Scientist: The target is the vanillate O-demethylase ferredoxin subunit from Actinomycetes: MSLFGEPFTAKCLKSQKTVEVEEGQSLLQALLDAGIDMDYSCEGGVCGTCVVPLVSGEVDHQDEFLMDDEHETHMTTCVSRGIGEIEIDV

The starting nanobody, numbered sequentially along its chain, is: QVQLVESGGGLVQPRGSLRLSCAASGFSSSFYTMSWYRQAPGKEREMVSTIRIRLDRENYSDSVKGRFTISRDNAKNTVYLHMNSLKPEDTAVYYCNARSRYENPWGQGTQVTVSS

In silico complex, binder last:
């Protein structure tokens, strides 16, 4: 088990990019590095600006922002991580 | 059980350097923040440095900026505190802390003493 999280794959459906998120790299940073426009506002990741639509895949939800039923269709990119392969609408 | 084990403390002369390590084991989920804190005798525990994975950003207290560097080695599940230009006021027990949604463990600390 990796301390800051295992690598995973994010298929970005709107941008038509597949992003490989490295071990211990946040999804947010990986999307920015891939040139995908991401809204983020706060330094601590407690706001909802890093939320994206989750189309498919399993996620380790680490946020304290989204309601449980919102986790079915959304995830935060700042603290949460996909498991294996996920699809997101960005 | 999560264990954070600090090491690398010791006695050092002023303007000297030390590298502290915090090795993590026994965790069942990943963390999104790891931090160093310190506590000097008779003082409150204070934040020294933090690493967050969100934007791969490091933060430092004003008292250590420019002298201390936090880093990580993901392969070793270890976070480091590189301390340079050490001063007597850096004398403290240094603690490692980690944060996830599920838990917020602390290490038991390592003593750093700066004296001539």
């Amino acid at each position: 088990m990796s301390l800051f999280g295992e690598p995973f794959t994010a298929k970005c459906l709107k941008s038509q990019k597949t992003v490989e998120v490295e071990e211990g790299q946040s999804l947010l940073q990986a999307l920015l590095d891939a040139g995908i426009d991401m809204d983020y506002s706060c330094e601590g990741g407690v706001c909802g600006t890093c939320v994206v639509p989750l189309v498919s895949g399993e996620v380790d939800h680490q946020d304290e922002f989204l309601m449980d039923d919102e986790h079915e269709t959304h995830m935060t990119t700042c603290v949460s991580r996909g498991i294996g392969e996920i699809e997101i609408d960005v | 059980q999560v264990q954070l084990v600090e090491s690398g403390g010791g006695l050092v002369q002023p303007r000297g350097s030390l590298r502290l390590s915090c090795a993590a084991s026994g965790f069942s989920s990943s963390f999104y923040t790891m931090s160093w804190y310190r506590q000097a005798p008779g003082k409150e525990r204070e934040m020294v440095s933090t690493i967050r994975i969100r934007l791969d950003r490091e933060n430092y207290s004003d008292s250590v900026k420019g002298r201390f560097t936090i880093s990580r080695d993901n392969a070793k599940n270890t976070v480091y505190l590189h301390m340079n230009s050490l001063k007597p006021e850096d004398t403290a027990v240094y603690y490692c802390n980690a944060r996830s949604r599920y838990e917020n463990p602390w290490g038991q600390g390592t003593q750093v003493t700066v004296s001539s």

All structures and binding outcomes here are computed predictions, not measurements.

The first mutation is L to F at position 55, in CDR2, where leucine rests against the target's L28 and Y40. What's the binding verdict?

Colleague: Unfavorable: weaker predicted binding. The variant has no reliable pose, so its contacts are unknown. A rigid ring may fit this hydrophobic patch less well than leucine.

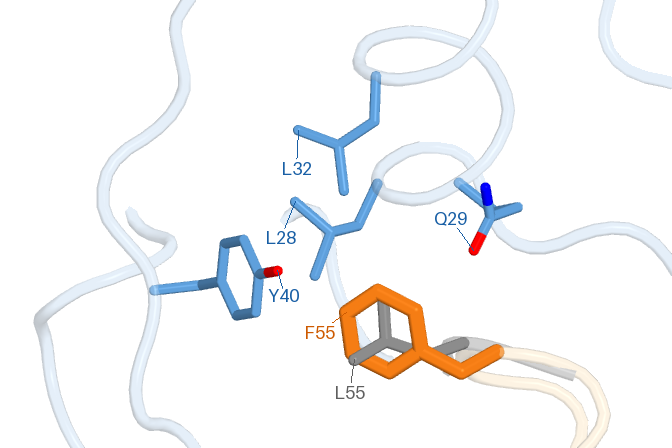
L to F at binder position 55 near target L28, Q29 and Y40, with the old side chain gray, the new one orange and target residues blue. Dashes in these pictures mark polar contacts in a single prediction; some don't hold up in repeat predictions, and the text doesn't count them.

Scientist: Take S to D at position 30 with R to Y at position 54. S30, in CDR1, touches target F4. R54 hydrogen-bonds to target S26 and C42 and lies against L28, Y40, E43 and C78. Would this variant be preferred over the running best?

Colleague: No, the starting design is predicted to bind better. The variant's placement is uncertain. Charge beside a phenyl ring or a stiffer residue at 54 could be responsible, but their effects can't be separated.

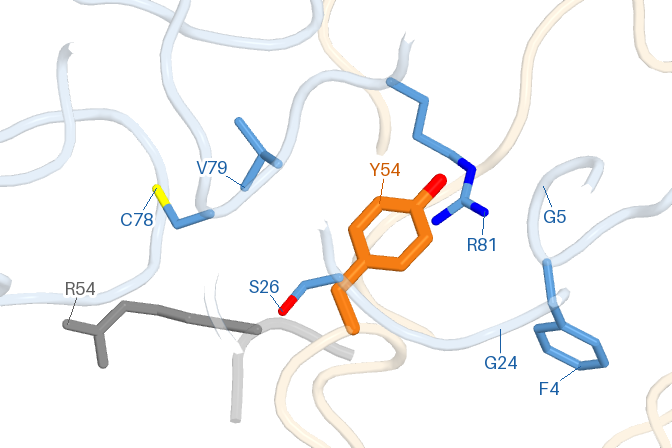
R to Y at position 54, with target F4, S26, C78 and V79.

Scientist: Estimate the effect of I to T at position 51 with R to T at position 99. I51 grazes target F4, and R99, in CDR3, forms a salt bridge with target E64.

Colleague: It likely impairs binding. No dependable pose emerges. Threonine cannot make that salt bridge, though losing hydrophobic bulk at 51 might also matter.

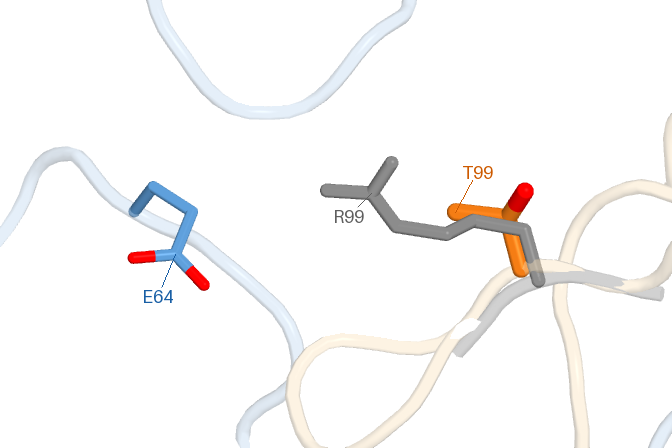
R to T at position 99, with target E64.

Scientist: What's the verdict on L to M at position 55, replacing the leucine against target L28 and Y40?

Colleague: Unfavorable: binding is modelled as weaker, with no clear arrangement. Methionine is also hydrophobic, which suggests that leucine's branched shape matters.

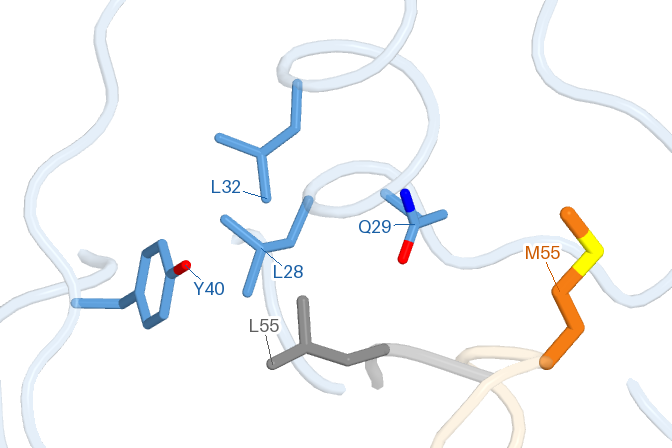
L to M at position 55, overlaid on the earlier design's pose, with target L28 and Y40.

Scientist: In CDR3, Y102 hydrogen-bonds to the target's D60 and H61 backbone and leans on its Q62. Would Y to H at position 102 be preferred?

Colleague: No, the running best is expected to bind better. The new contacts are unresolved, but the shorter histidine may not reach the same partners.

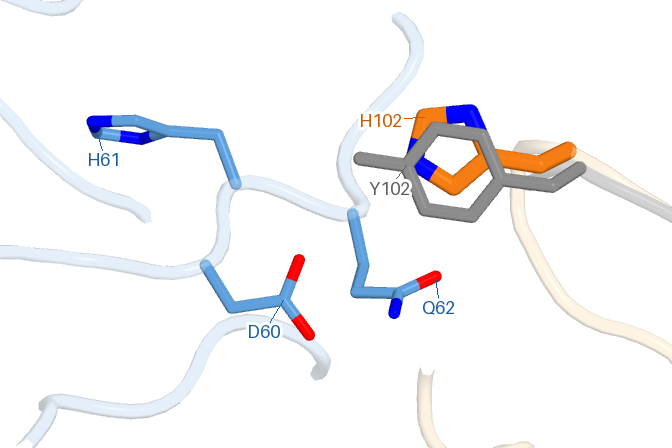
Y to H at position 102, with target D60, H61 and Q62.

Scientist: Estimate the effect of S to V at position 28 with F to L at position 31. S28 brushes target M1, while F31 sits against target L3, their backbones hydrogen-bonded.

Colleague: It likely impairs binding greatly, and the complex can't be placed reliably. Either mutation might disturb how CDR1 holds the target's N-terminal stretch.

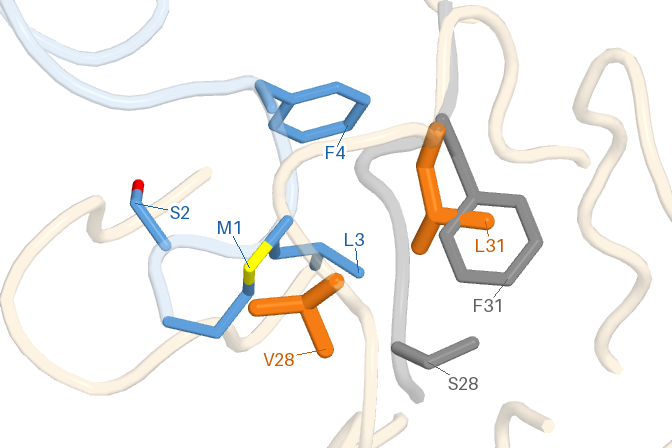
F to L at position 31 and S to V at position 28, overlaid on the earlier pose, with target M1 through F4.

Scientist: What's the verdict on Y to F at position 32, where tyrosine contacts the target's Q62 and V79?

Colleague: Unfavorable: weaker computed binding, without a trustworthy pose. Only the hydroxyl is removed, and it has no modelled hydrogen bond to the target, so the contacts don't explain this.

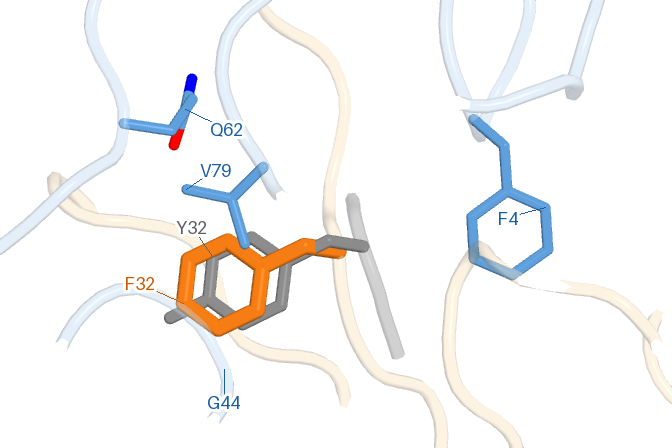
Y to F at position 32, with target Q62 and V79.

Scientist: Consider I to F at position 53 with R to Y at position 54. Both original backbones hydrogen-bond to target S26; I53 touches target F4, and R54 the patch around L28 and C78. Would this be preferred?

Colleague: No, predicted binding is better for the starting design. The variant's geometry is uncertain. Adjacent rings could crowd CDR2, but tyrosine at 54 again comes with another mutation, so neither can take the blame alone.

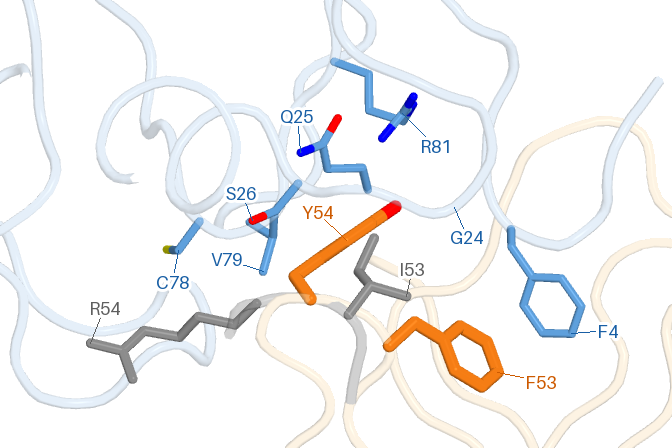
I to F at position 53 and R to Y at position 54, with target F4, S26 and C78.

Scientist: Estimate the effect of T to S at position 33 with R to E at position 57. T33 only skims target F4, as R57 does target E43.

Colleague: It likely improves binding greatly, and both mutations enter the running best. S33 still skims F4, and E57 has no lasting target contact. Binder L55 gains contact with target Q29, while binder R54 loses target E43 and binder R99 loses its bridge to E64. These shifts don't readily explain the gain. The loops may settle differently, through either mutation or both.

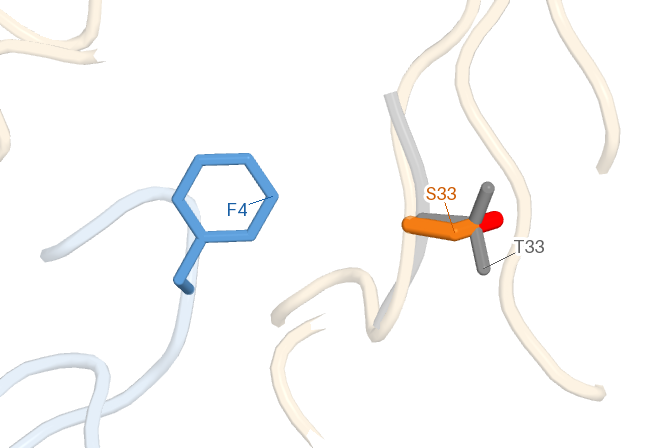
T to S at position 33, with target F4.

Scientist: R54 now lies against target L28 and C78, and hydrogen-bonds to S26 and the Y40 backbone. What's the verdict on R to M at position 54?

Colleague: Indifferent: no real change in predicted binding, so arginine stays. Methionine keeps the backbone bond to S26 and the C78 contact but gives up L28 and Y40. The positive charge therefore seems dispensable, and a flexible chain may be enough.

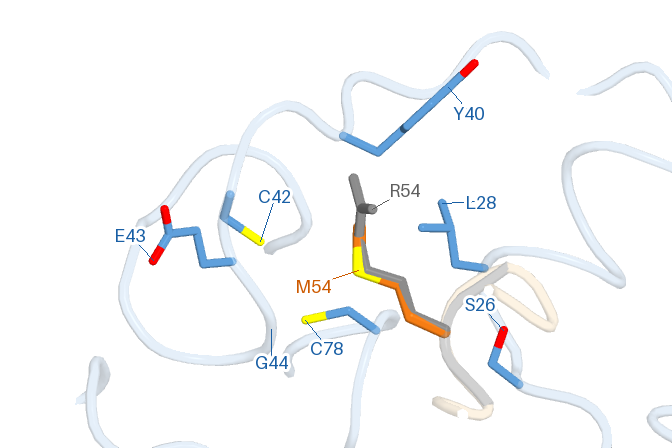
R to M at position 54, with target S26, L28, Y40 and C78.

Scientist: S30 touches target F4, and its backbone now hydrogen-bonds to target Q62. Would S to E at position 30 be preferred?

Colleague: No, the running best is predicted to bind far better. No convincing pose is found. A larger, charged group may be hard to bury beside F4, which would also fit the earlier variant containing aspartate here.

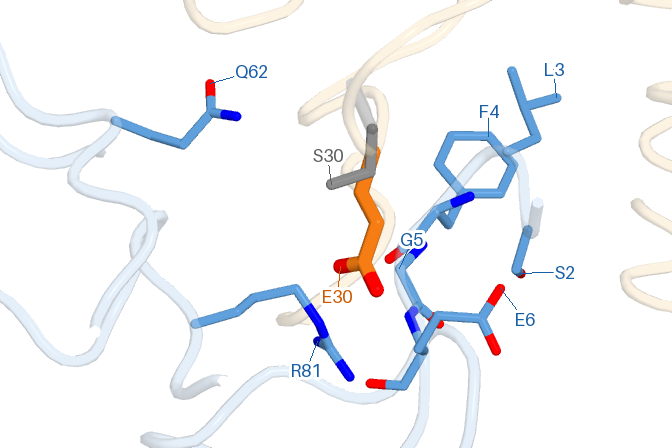
S to E at position 30, overlaid on the earlier pose, with target F4 and Q62.

Scientist: Estimate the effect of L to Q at position 55, where leucine now meets target L28, Q29 and Y40.

Colleague: It likely impairs binding severely, leaving the contacts undefined. A polar amide probably suits this largely hydrophobic patch poorly. Together with phenylalanine and methionine, it suggests that both shape and hydrophobicity count.

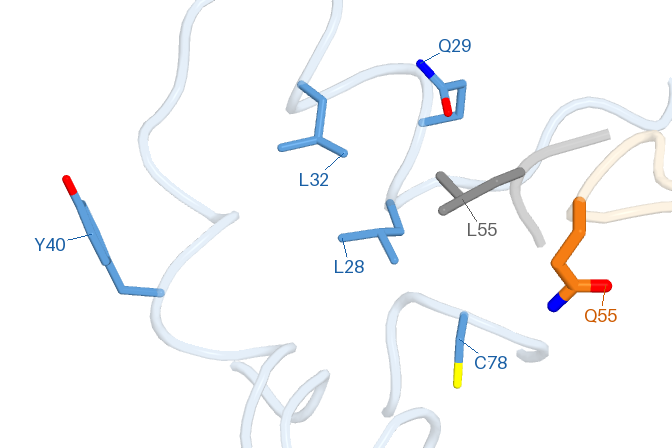
L to Q at position 55, with target L28, Q29 and Y40.

Scientist: What's the verdict on Y to G at position 102, replacing the tyrosine that engages target D60, H61 and Q62?

Colleague: Unfavorable: much weaker predicted binding, with no settled pose. Glycine has no side chain to make those contacts and may also loosen CDR3.

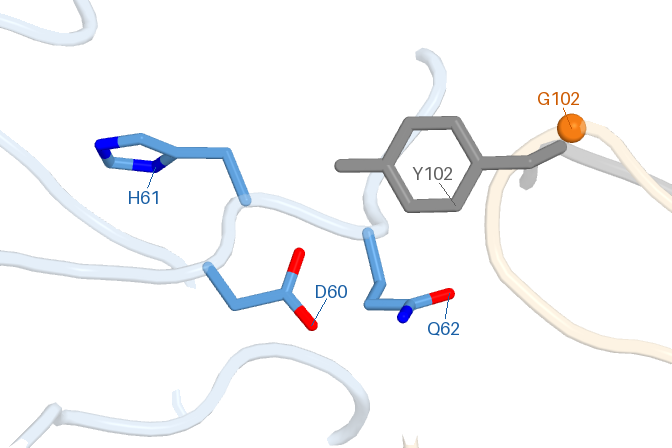
Y to G at position 102, overlaid on the earlier pose, with target D60, H61 and Q62.

Scientist: Would F to W at position 31 be preferred? The phenylalanine presses against target L3 and pairs with its backbone.

Colleague: No, the running best is expected to bind far better. The new contacts can't be assigned, but tryptophan may be too bulky. A close fit for phenylalanine would also agree with the earlier variant containing leucine here.

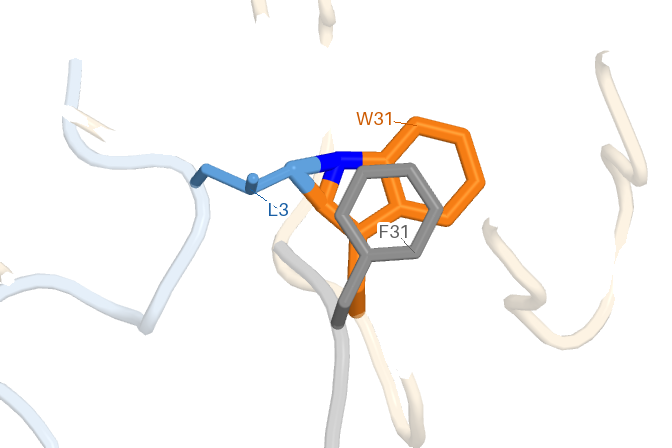
F to W at position 31, with target L3.

Scientist: Estimate the effect of R to H at position 52, where the CDR2 arginine makes no consistent target contact.

Colleague: It likely improves binding, and H52 joins the running best. Histidine lightly touches the target's C78 and V79, and binder R99 regains its salt bridge with target E64. A compact, mostly neutral residue may sit more easily by that nonpolar surface.

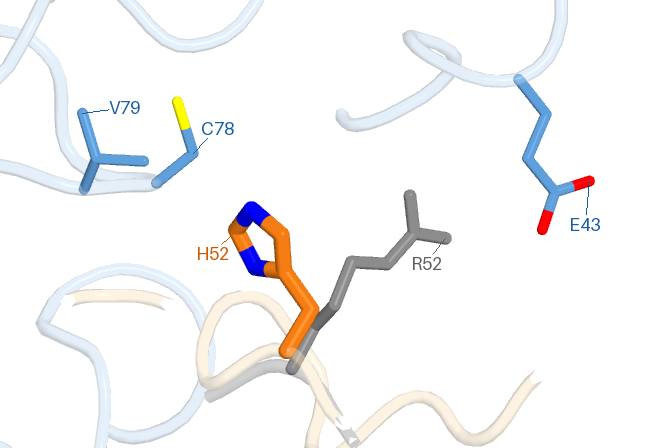
R to H at position 52, with target E43, C78 and V79.

Scientist: What's the verdict on H to R at position 52 with Y to R at position 102? H52 grazes target C78 and V79, and Y102 engages target D60, H61 and Q62.

Colleague: Unfavorable: weaker modelled binding. R52 finds no steady partner, and the bridge from binder R99 to target E64 disappears. R102 forms a salt bridge with D60 but loses H61 and Q62. Undoing the histidine could account for the drop, so the effect of R102 itself is unclear.

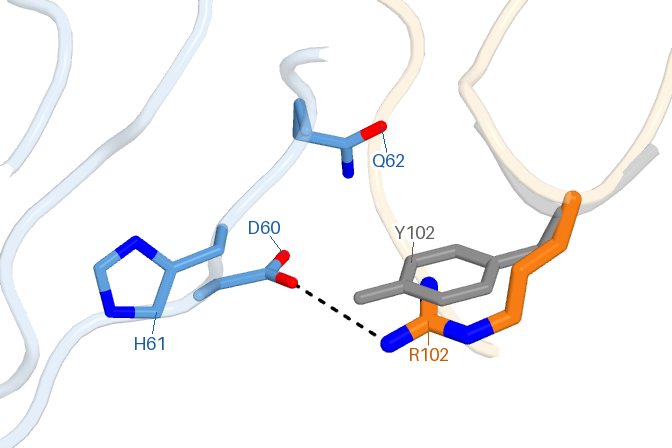
Y to R at position 102, with target D60, H61 and Q62.

Scientist: Which design is best overall?

Colleague: The one with T to S at position 33, R to H at position 52 and R to E at position 57. It has a confidently modelled interface and is predicted to bind far better than the start: QVQLVESGGGLVQPRGSLRLSCAASGFSSSFYSMSWYRQAPGKEREMVSTIHIRLDEENYSDSVKGRFTISRDNAKNTVYLHMNSLKPEDTAVYYCNARSRYENPWGQGTQVTVSS

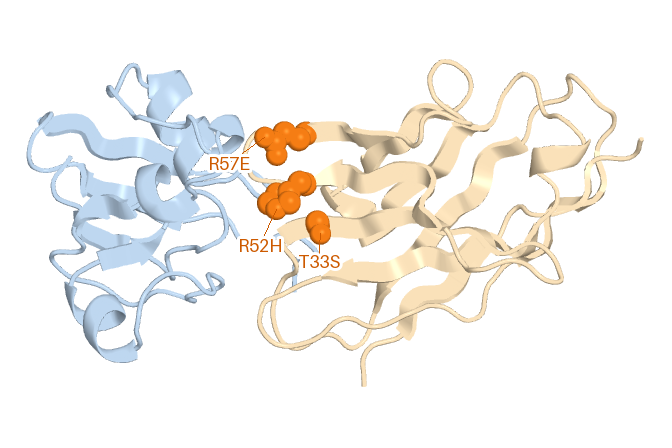
The whole final complex, with the target pale blue, the binder pale orange and side chains that differ from the start as orange spheres.

Scientist: What does this target want from a binder?

Colleague: The predictions favor a largely hydrophobic cradle for the target's L3 and F4, including binder F27, F31, M34 and I53. Framework residues A24 and V79 add packing, and R72, N74 and N77 hydrogen-bond to the target's backbone, though no variant tests them.

They also favor leucine at binder position 55 against target L28, Q29 and Y40, tyrosines at 32 and 102 around target Q62, and a small serine at 30. Binder position 54 accepts arginine or methionine, while binder R99 and R101 pair with the target's acidic E64 and D68.

Predicted binding suffers with glutamate at 30, tryptophan at 31, phenylalanine at 32, histidine or glycine at 102, and every replacement tried at 55. The predicted gains come from positions with little direct contact, namely H52 and the pairing of S33 with E57, while the main contact residues stay in place.